Biochemist: A tryptophan sits on a helix at the binding site of our target, a response regulator transcription factor from Caldilineaceae, or possibly one domain of it.

The target sequence is MSPDARSISVMIIAPAGIWRDALVSLVRAQPDLALRSVTDDLTAARSELAQAPVHALIADIGLGEGELAAFAGWLHANAPGVRCVVAVDAQSQQDGFRTMGVHATLLKGCLDEGLLRASVDLAH

The starting design, a 66-residue minibinder, is HRRLRFELRRFPPFDSDGQRRRLFLLTARDEDGNLVARFFVIYRPESRTLDIAIFFPDGRTLHFEL

In silico complex, binder last:
């Protein structure tokens, strides 16, 4: 483990609401995470990523499974270094995203600092 | 007889959309340490509102505003 680890830049893509606010607060509380942007619009997210990629993004399953599948495909082709984490409501949703090239899933009901850190960690 | 143990975590305030917010995270566990529920509480001092989301391990959620 490097003692001078750099900040991990994070994008959040989720509908406005308590879950998004909670995630924003948790990211901002981590000294080694830097919140780059927050949006609810996958088109806006693609435009931002094309200009300046982040280390990791967290996308809410509420954006739509088909829309997230298309987004994951776009990431693979256009920003392959970005770690993509999908926040899911139930464990049963996790397997479907593994085949789409999503790097990790995050069960919303289990979110805390530890799970956040584990989900965005590039040093797998 | 059932006993639940609660742990409260307080997070630094942050600004979003020009409004200050503060997260409180309340975790309920049973006597064996199993997660029973997670409460996400967002306080907005400017409007004096609390938004509360309760998440259960099975995926159910409850939302309300005070």
């Amino acid at each position: 483990m490097s003692p001078d680890a750099r900040s991990i830049s994070v994008m959040i893509i989720a509908p406005a609401g308590i879950w998004r606010d909670a995630l924003v607060s948790l990211v901002r509380a981590q000294p080694d995470l830097a919140l780059r942007s927050v949006t609810d619009d996958l088109t806006a997210a693609r435009s931002e990523l094309a200009q300046a990629p982040v280390h990791a993004l967290i996308a809410d399953i509420g954006l739509g499974e088909g829309e997230l599948a298309a987004f994951a495909g776009w990431l693979h082709a256009n920003a392959p270094g970005v770690r993509c984490v999908v926040a899911v409501d139930a464990q049963s949703q996790q397997d479907g995203f593994r085949t789409m090239g999503v790097h990790a899933t995050l069960l919303k009901g289990c979110l805390d600092e530890g799970l956040l850190r584990a989900s965005v960690d590039l040093a797998h | 007889h059932r006993r639940l143990r609660f742990e409260l975590r307080r997070f630094p305030p942050f600004d979003s959309d020009g409004q200050r917010r503060r997260l409180f995270l309340l975790t309920a566990r049973d006597e064996d340490g199993n997660l029973v529920a997670r409460f996400f509480v967002i306080y907005r001092p400017e409007s004096r509102t609390l938004d509360i989301a309760i998440f259960f391990p099975d995926g159910r959620t409850l939302h309300f505003e005070l």

How do they meet?

Structural biologist: The binder's strands lie against the helix carrying the target's Trp19 and against its loop from Lys108 to Asp112. Every structure and binding outcome here is computed, not measured. Each candidate is compared with the reference, the best design so far.

Biochemist: Take the mutation F40H. The binder's Phe40, in strand 4, rests on the target's Ala22 and Leu111. Would this candidate be predicted to bind less well than the starting design?

Structural biologist: Yes, less well, and it cannot be placed reliably on the target. Histidine is smaller and more polar, probably a poor partner for those nonpolar residues.

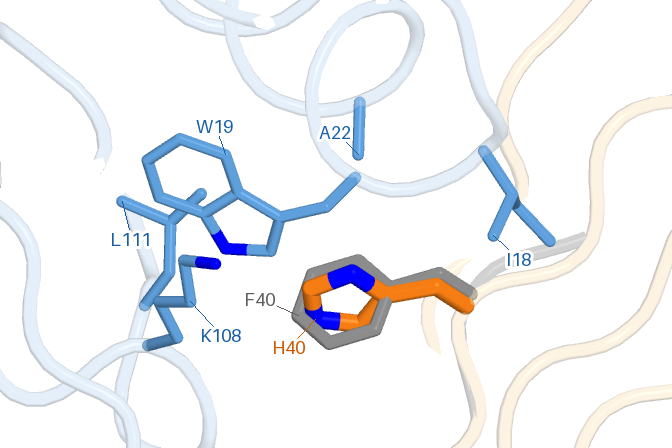
F40H near the target's Trp19, Ala22 and Leu111, with the old side chain gray, the new one orange and target residues blue. Throughout, dashed lines are the polar contacts of just the one model drawn; the text counts only contacts that most of the models share.

Biochemist: The binder's Thr61, in strand 6, has no consistent target contact. Does T61I impair predicted binding?

Structural biologist: No, it stays about level. Ile61 reaches the target's Lys108 and Gly109, but other contacts shift, and the salt bridge from the binder's Arg38 to the target's Asp112 disappears. Gains and losses may cancel, and we keep threonine.

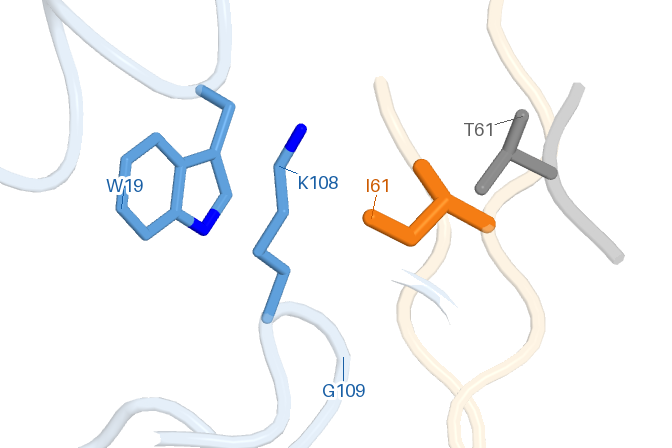
T61I with the target's Trp19, Lys108 and Gly109.

Biochemist: The binder's Leu23, in strand 3, lies against the target's Ala22, Ser25 and Leu26. Suppose I say L23A would impair recognition. True?

Structural biologist: True, and predicted recognition suffers badly. No dependable binding arrangement emerges. Alanine's methyl group is probably too short to reach the helix, leaving a gap.

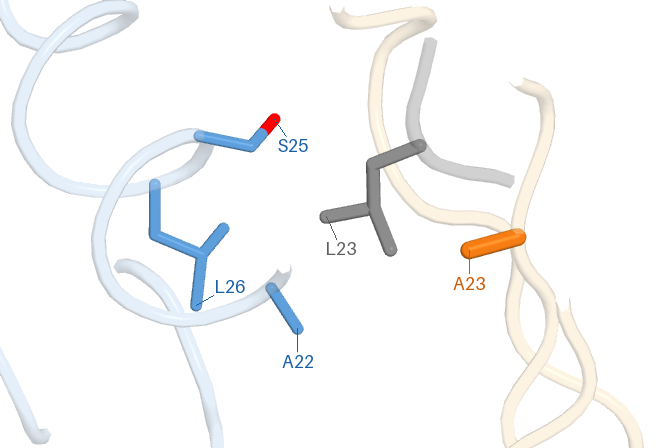
L23A with the target's Ala22, Ser25 and Leu26.

Biochemist: Its neighbor Phe24 makes no lasting contact with the target. Does F24Q give better predicted affinity than the reference?

Structural biologist: No, poorer. Gln24 stays off the target too. The binder's Leu23 loses the target's Leu26, while its Phe40 and Ile42 gain the target's Ile18. The cause may be indirect, perhaps weaker packing within the binder.

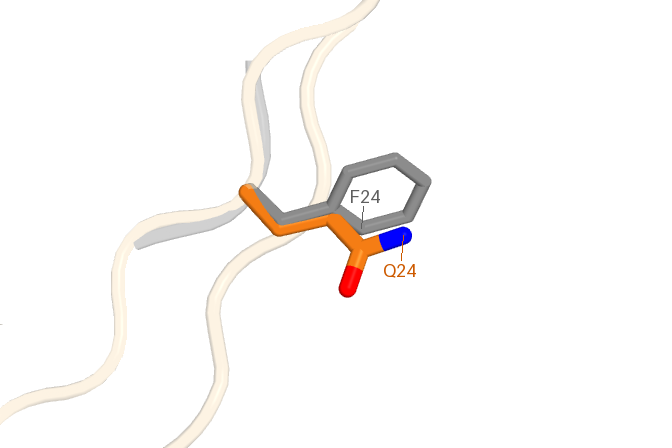
F24Q, with no target residue close enough to draw.

Biochemist: F40L puts leucine where the binder's ring meets the target's Ala22 and Leu111. Does predicted binding get worse or better?

Structural biologist: Much worse, most likely, and the docking is uncertain. Leucine is nonpolar, so hydrophobicity alone seems insufficient here. The starting design remains the reference.

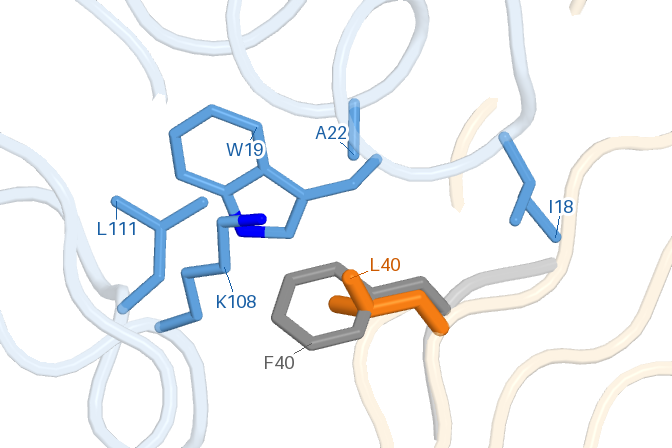
F40L with the target's Trp19, Ala22 and Leu111.

Biochemist: The binder's Phe11, in strand 1, covers the target's Leu26 and Ala29. Would F11Y be expected to bind less well than the reference?

Structural biologist: No, it is predicted to bind far better. Tyr11 keeps both contacts, and also leans on and hydrogen bonds to the target's Glu113. The added hydroxyl probably finds a polar partner at no cost to ring packing. Elsewhere, the binder's Arg38 settles against the target's Asp112, and its Ile42 against the target's Ile18. This becomes the reference.

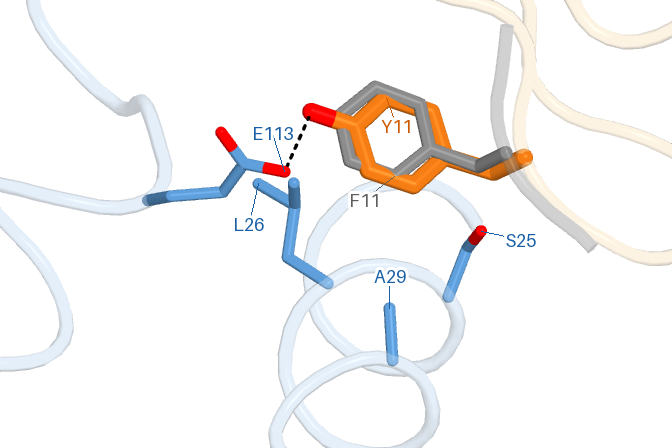
F11Y with the target's Leu26, Ala29 and Glu113.

Biochemist: The binder's His63, in strand 6, only grazes the target's Ile18. Does H63Y impair binding in the model?

Structural biologist: No, it is left intact. Tyr63 makes fuller contact with that isoleucine, while the binder's Leu35 loses the target's Cys110. There is no apparent net gain, so histidine stays.

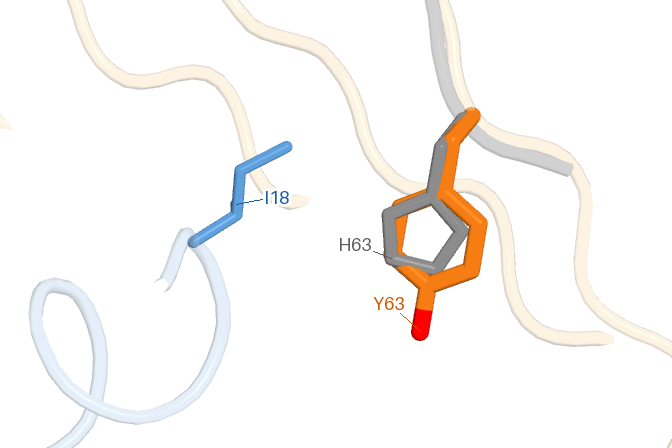
H63Y with the target's Ile18.

Biochemist: The binder's Pro12, in a loop, brushes the target's Ser25. Is it true that P12E would impair recognition?

Structural biologist: No, predicted recognition holds steady. Glu12 finds no regular partner on the target, so that light touch seems dispensable. The reference is unchanged.

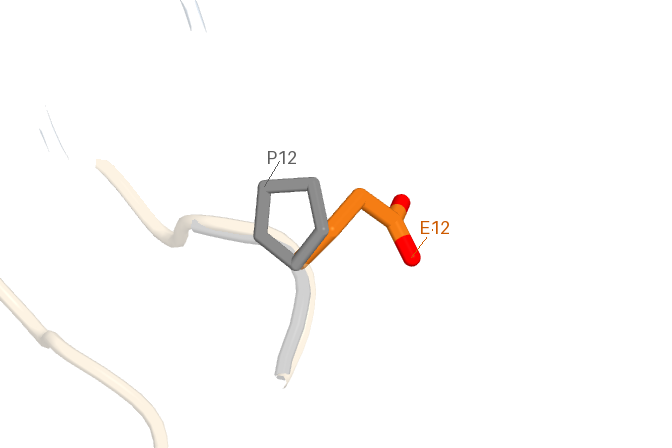
P12E, with no target residue near enough to show.

Biochemist: And P12G, at that same proline beside the target's Ser25? Does it give better predicted affinity?

Structural biologist: No, poorer. Gly12 has no stable target contact, and the binder's Phe14 loses the target's Asp21. Since glutamate is tolerated, proline itself is not required. Glycine's unusual flexibility may loosen the loop.

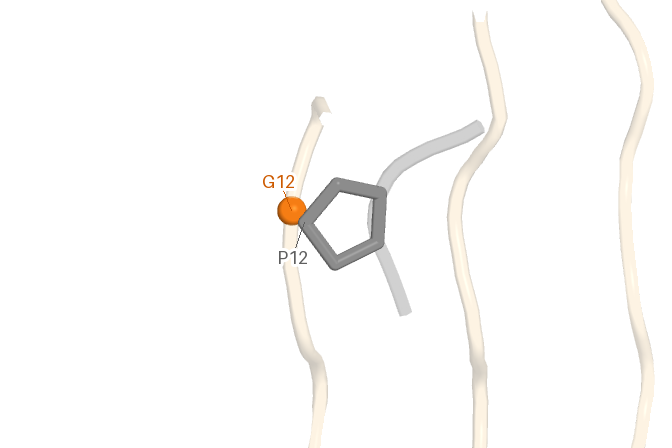
P12G, with no target residue within drawing range.

Biochemist: In the current reference, the binder's Phe40 touches the target's Trp19, Ala22 and Leu111. Which way does predicted binding go with F40I?

Structural biologist: Far worse, most likely. Ile40 meets the target's Ile18 and Ala22 but misses Trp19 and Leu111, and the binder's Arg38 packs less against the target's Asp112. A short, branched side chain apparently cannot span the helix and loop.

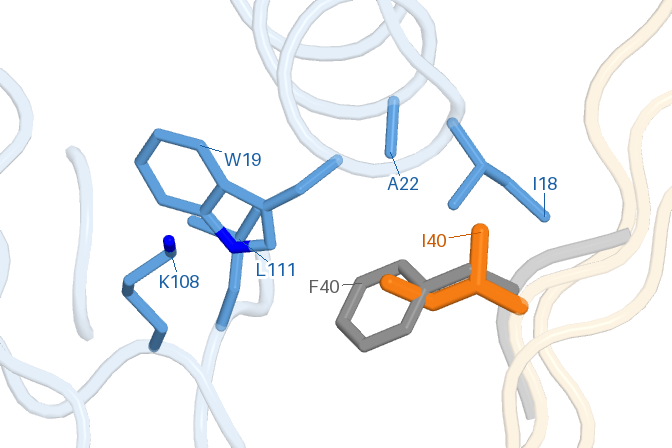
F40I with the target's Ile18, Trp19, Ala22 and Leu111.

Biochemist: The binder's Gly59, in strand 6, just skims the target's Asp89. Would G59H be predicted to bind less well than the reference?

Structural biologist: Yes, less well. His59 still only skims that aspartate, and the binder's Phe55 loses the target's Trp19. A side chain here may disturb the local backbone, though the contacts do not establish that.

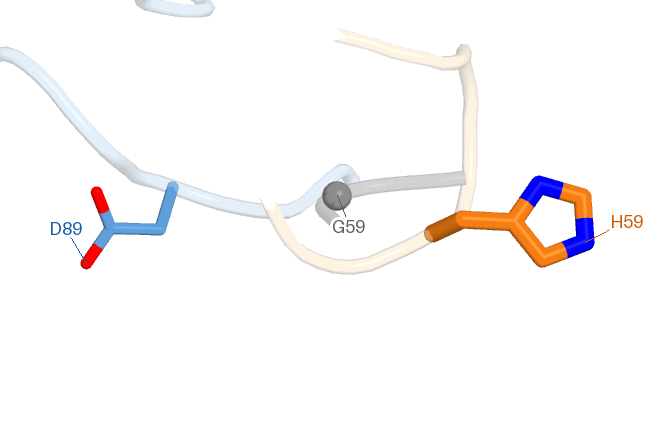
G59H with the target's Asp89.

Biochemist: The binder's Arg38, in strand 4, hydrogen bonds to the backbone of the target's Cys110 and Leu111, and lies against Asp112 in a salt bridge. Does R38F impair predicted binding?

Structural biologist: Yes, severely, and no trustworthy placement is found. Phenylalanine has neither a positive charge nor side-chain hydrogen bond donors, so it probably leaves that loop without its polar anchor.

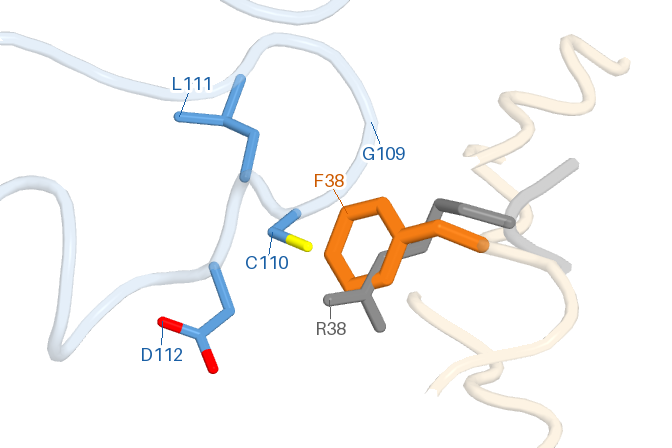
R38F with the target's Cys110, Leu111 and Asp112.

Biochemist: Now F40L on the Tyr11 reference, where the binder's Phe40 spans the target's Trp19, Ala22 and Leu111. The claim is that it would impair recognition. True?

Structural biologist: True, predicted recognition declines. Leu40 contacts the target's Ile18, Trp19 and Ala22 but, like isoleucine, misses Leu111. With histidine also faring worse, a large nonpolar ring seems the best fit, and Phe40 stays.

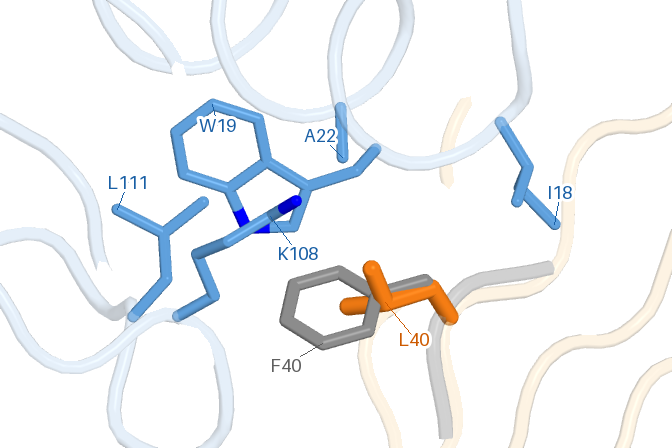
F40L in the Tyr11 design, with the target's Ile18, Trp19, Ala22 and Leu111.

Biochemist: The binder's Ser16, in strand 2, makes glancing contact with the target's Asp21. Does S16L give better predicted affinity than the reference?

Structural biologist: Yes, better. Leu16 reaches the target's Val38, and the binder's Asp17 forms a salt bridge with the target's Arg20. The binder's Arg38 and Phe40 pick up the target's Gly109, though some packing on its Ala22, Cys110 and Asp112 is lost. Covering the valine with a nonpolar side chain plausibly drives the gain. The reference now carries F11Y+S16L.

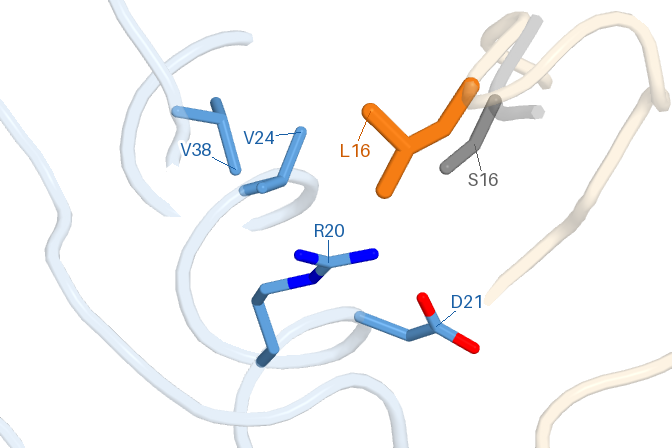
S16L with the target's Arg20, Asp21 and Val38.

Biochemist: The binder's Phe55, in strand 5, now rests on the target's Gly109. Does predicted binding get worse or better with F55T?

Structural biologist: Better, most likely. Thr55 keeps that glycine and touches the target's Trp19. The binder's Tyr11 gains the target's Ser25, its Leu16 gains Arg20, and its Pro13 makes a backbone hydrogen bond to Arg28. Meanwhile, the binder's Leu23 loses the target's Ala22 and Leu26, and its Arg38 loses the bond to Gly109. Threonine is compact and suits strands, so it may let the sheet settle more comfortably. This mutation joins the reference.

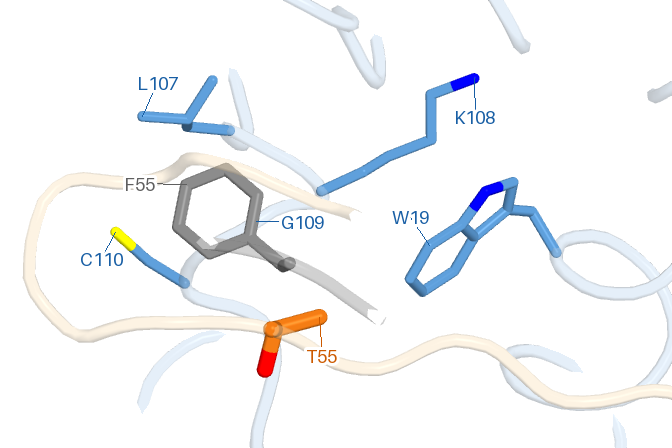
F55T with the target's Trp19, Lys108 and Gly109.

Biochemist: The binder's Arg44, in strand 4, forms a salt bridge with the target's Asp21. Would R44K be expected to bind less well than the reference?

Structural biologist: No, about as well. Lys44 hardly reaches the aspartate, while the binder's Asp51 gains a hydrogen bond to the backbone of the target's Ile18. That may compensate, or the bridge may matter little because the binder's Arg21 also pairs with the aspartate. Arg44 is retained.

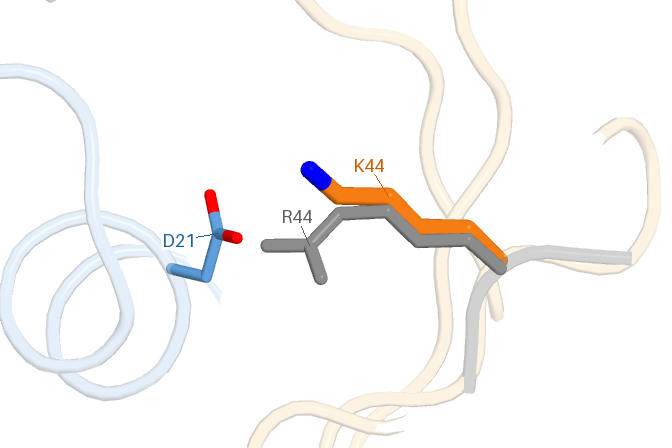
R44K with the target's Asp21.

Biochemist: The binder's Arg9, in strand 1, forms a salt bridge with the target's Glu113. Does R9K impair predicted binding?

Structural biologist: No, it is essentially unchanged. Lys9 keeps the bridge, although the binder's Pro13 loses its hydrogen bond to the target's Arg28. Either positive side chain seems to serve, and the reference keeps arginine.

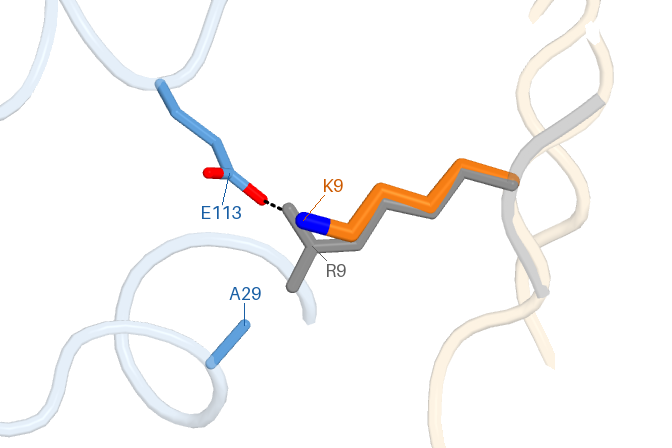
R9K with the target's Ala29 and Glu113.

Biochemist: Which design comes out best overall?

Structural biologist: The one carrying F11Y+S16L+F55T. It is predicted to bind far better than the starting design, and its interface is modelled with confidence.

Its sequence is HRRLRFELRRYPPFDLDGQRRRLFLLTARDEDGNLVARFFVIYRPESRTLDIAITFPDGRTLHFEL

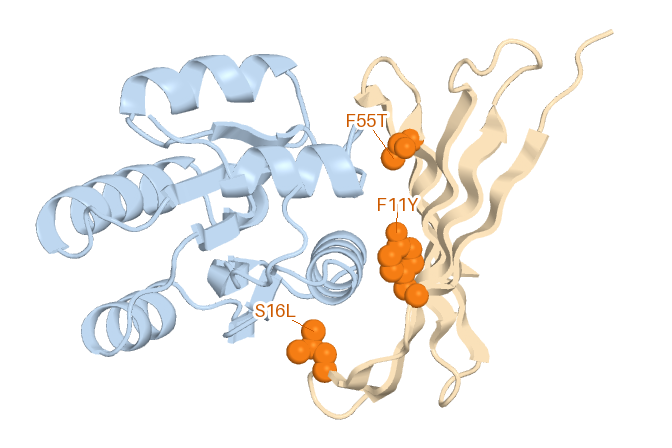
The final complex, with the target pale blue, the binder pale orange and the side chains that differ from the start as orange spheres.

Biochemist: So what does this target want from a binder?

Structural biologist: The predictions favor nonpolar packing along the target's helix, flanked by polar anchors. At binder position 40 they favor phenylalanine, spanning the target's Trp19, Ala22 and Leu111. Position 23 does much better with leucine than alanine against the helix. Position 11 prefers tyrosine, whose ring covers the target's Leu26 and Ala29 while its hydroxyl reaches Glu113. Position 16 benefits from leucine against the target's Val38, and position 55 from a compact threonine beside its Trp19 and Gly109.

The target's acidic residues are met by positive side chains: the binder's Arg38 at Asp112, its Arg21 and Arg44 at Asp21, and its Arg9 at Glu113. Lysine is tolerated at binder positions 9 and 44, while added packing from positions 61 and 63 brings no clear predicted benefit.

The predictions argue against shrinking the binder's Phe40 or Leu23, or trading its Arg38 for a nonpolar ring. They also disfavor glycine at 12, glutamine at 24 and histidine at 59, even though those binder positions have little or no contact with the target.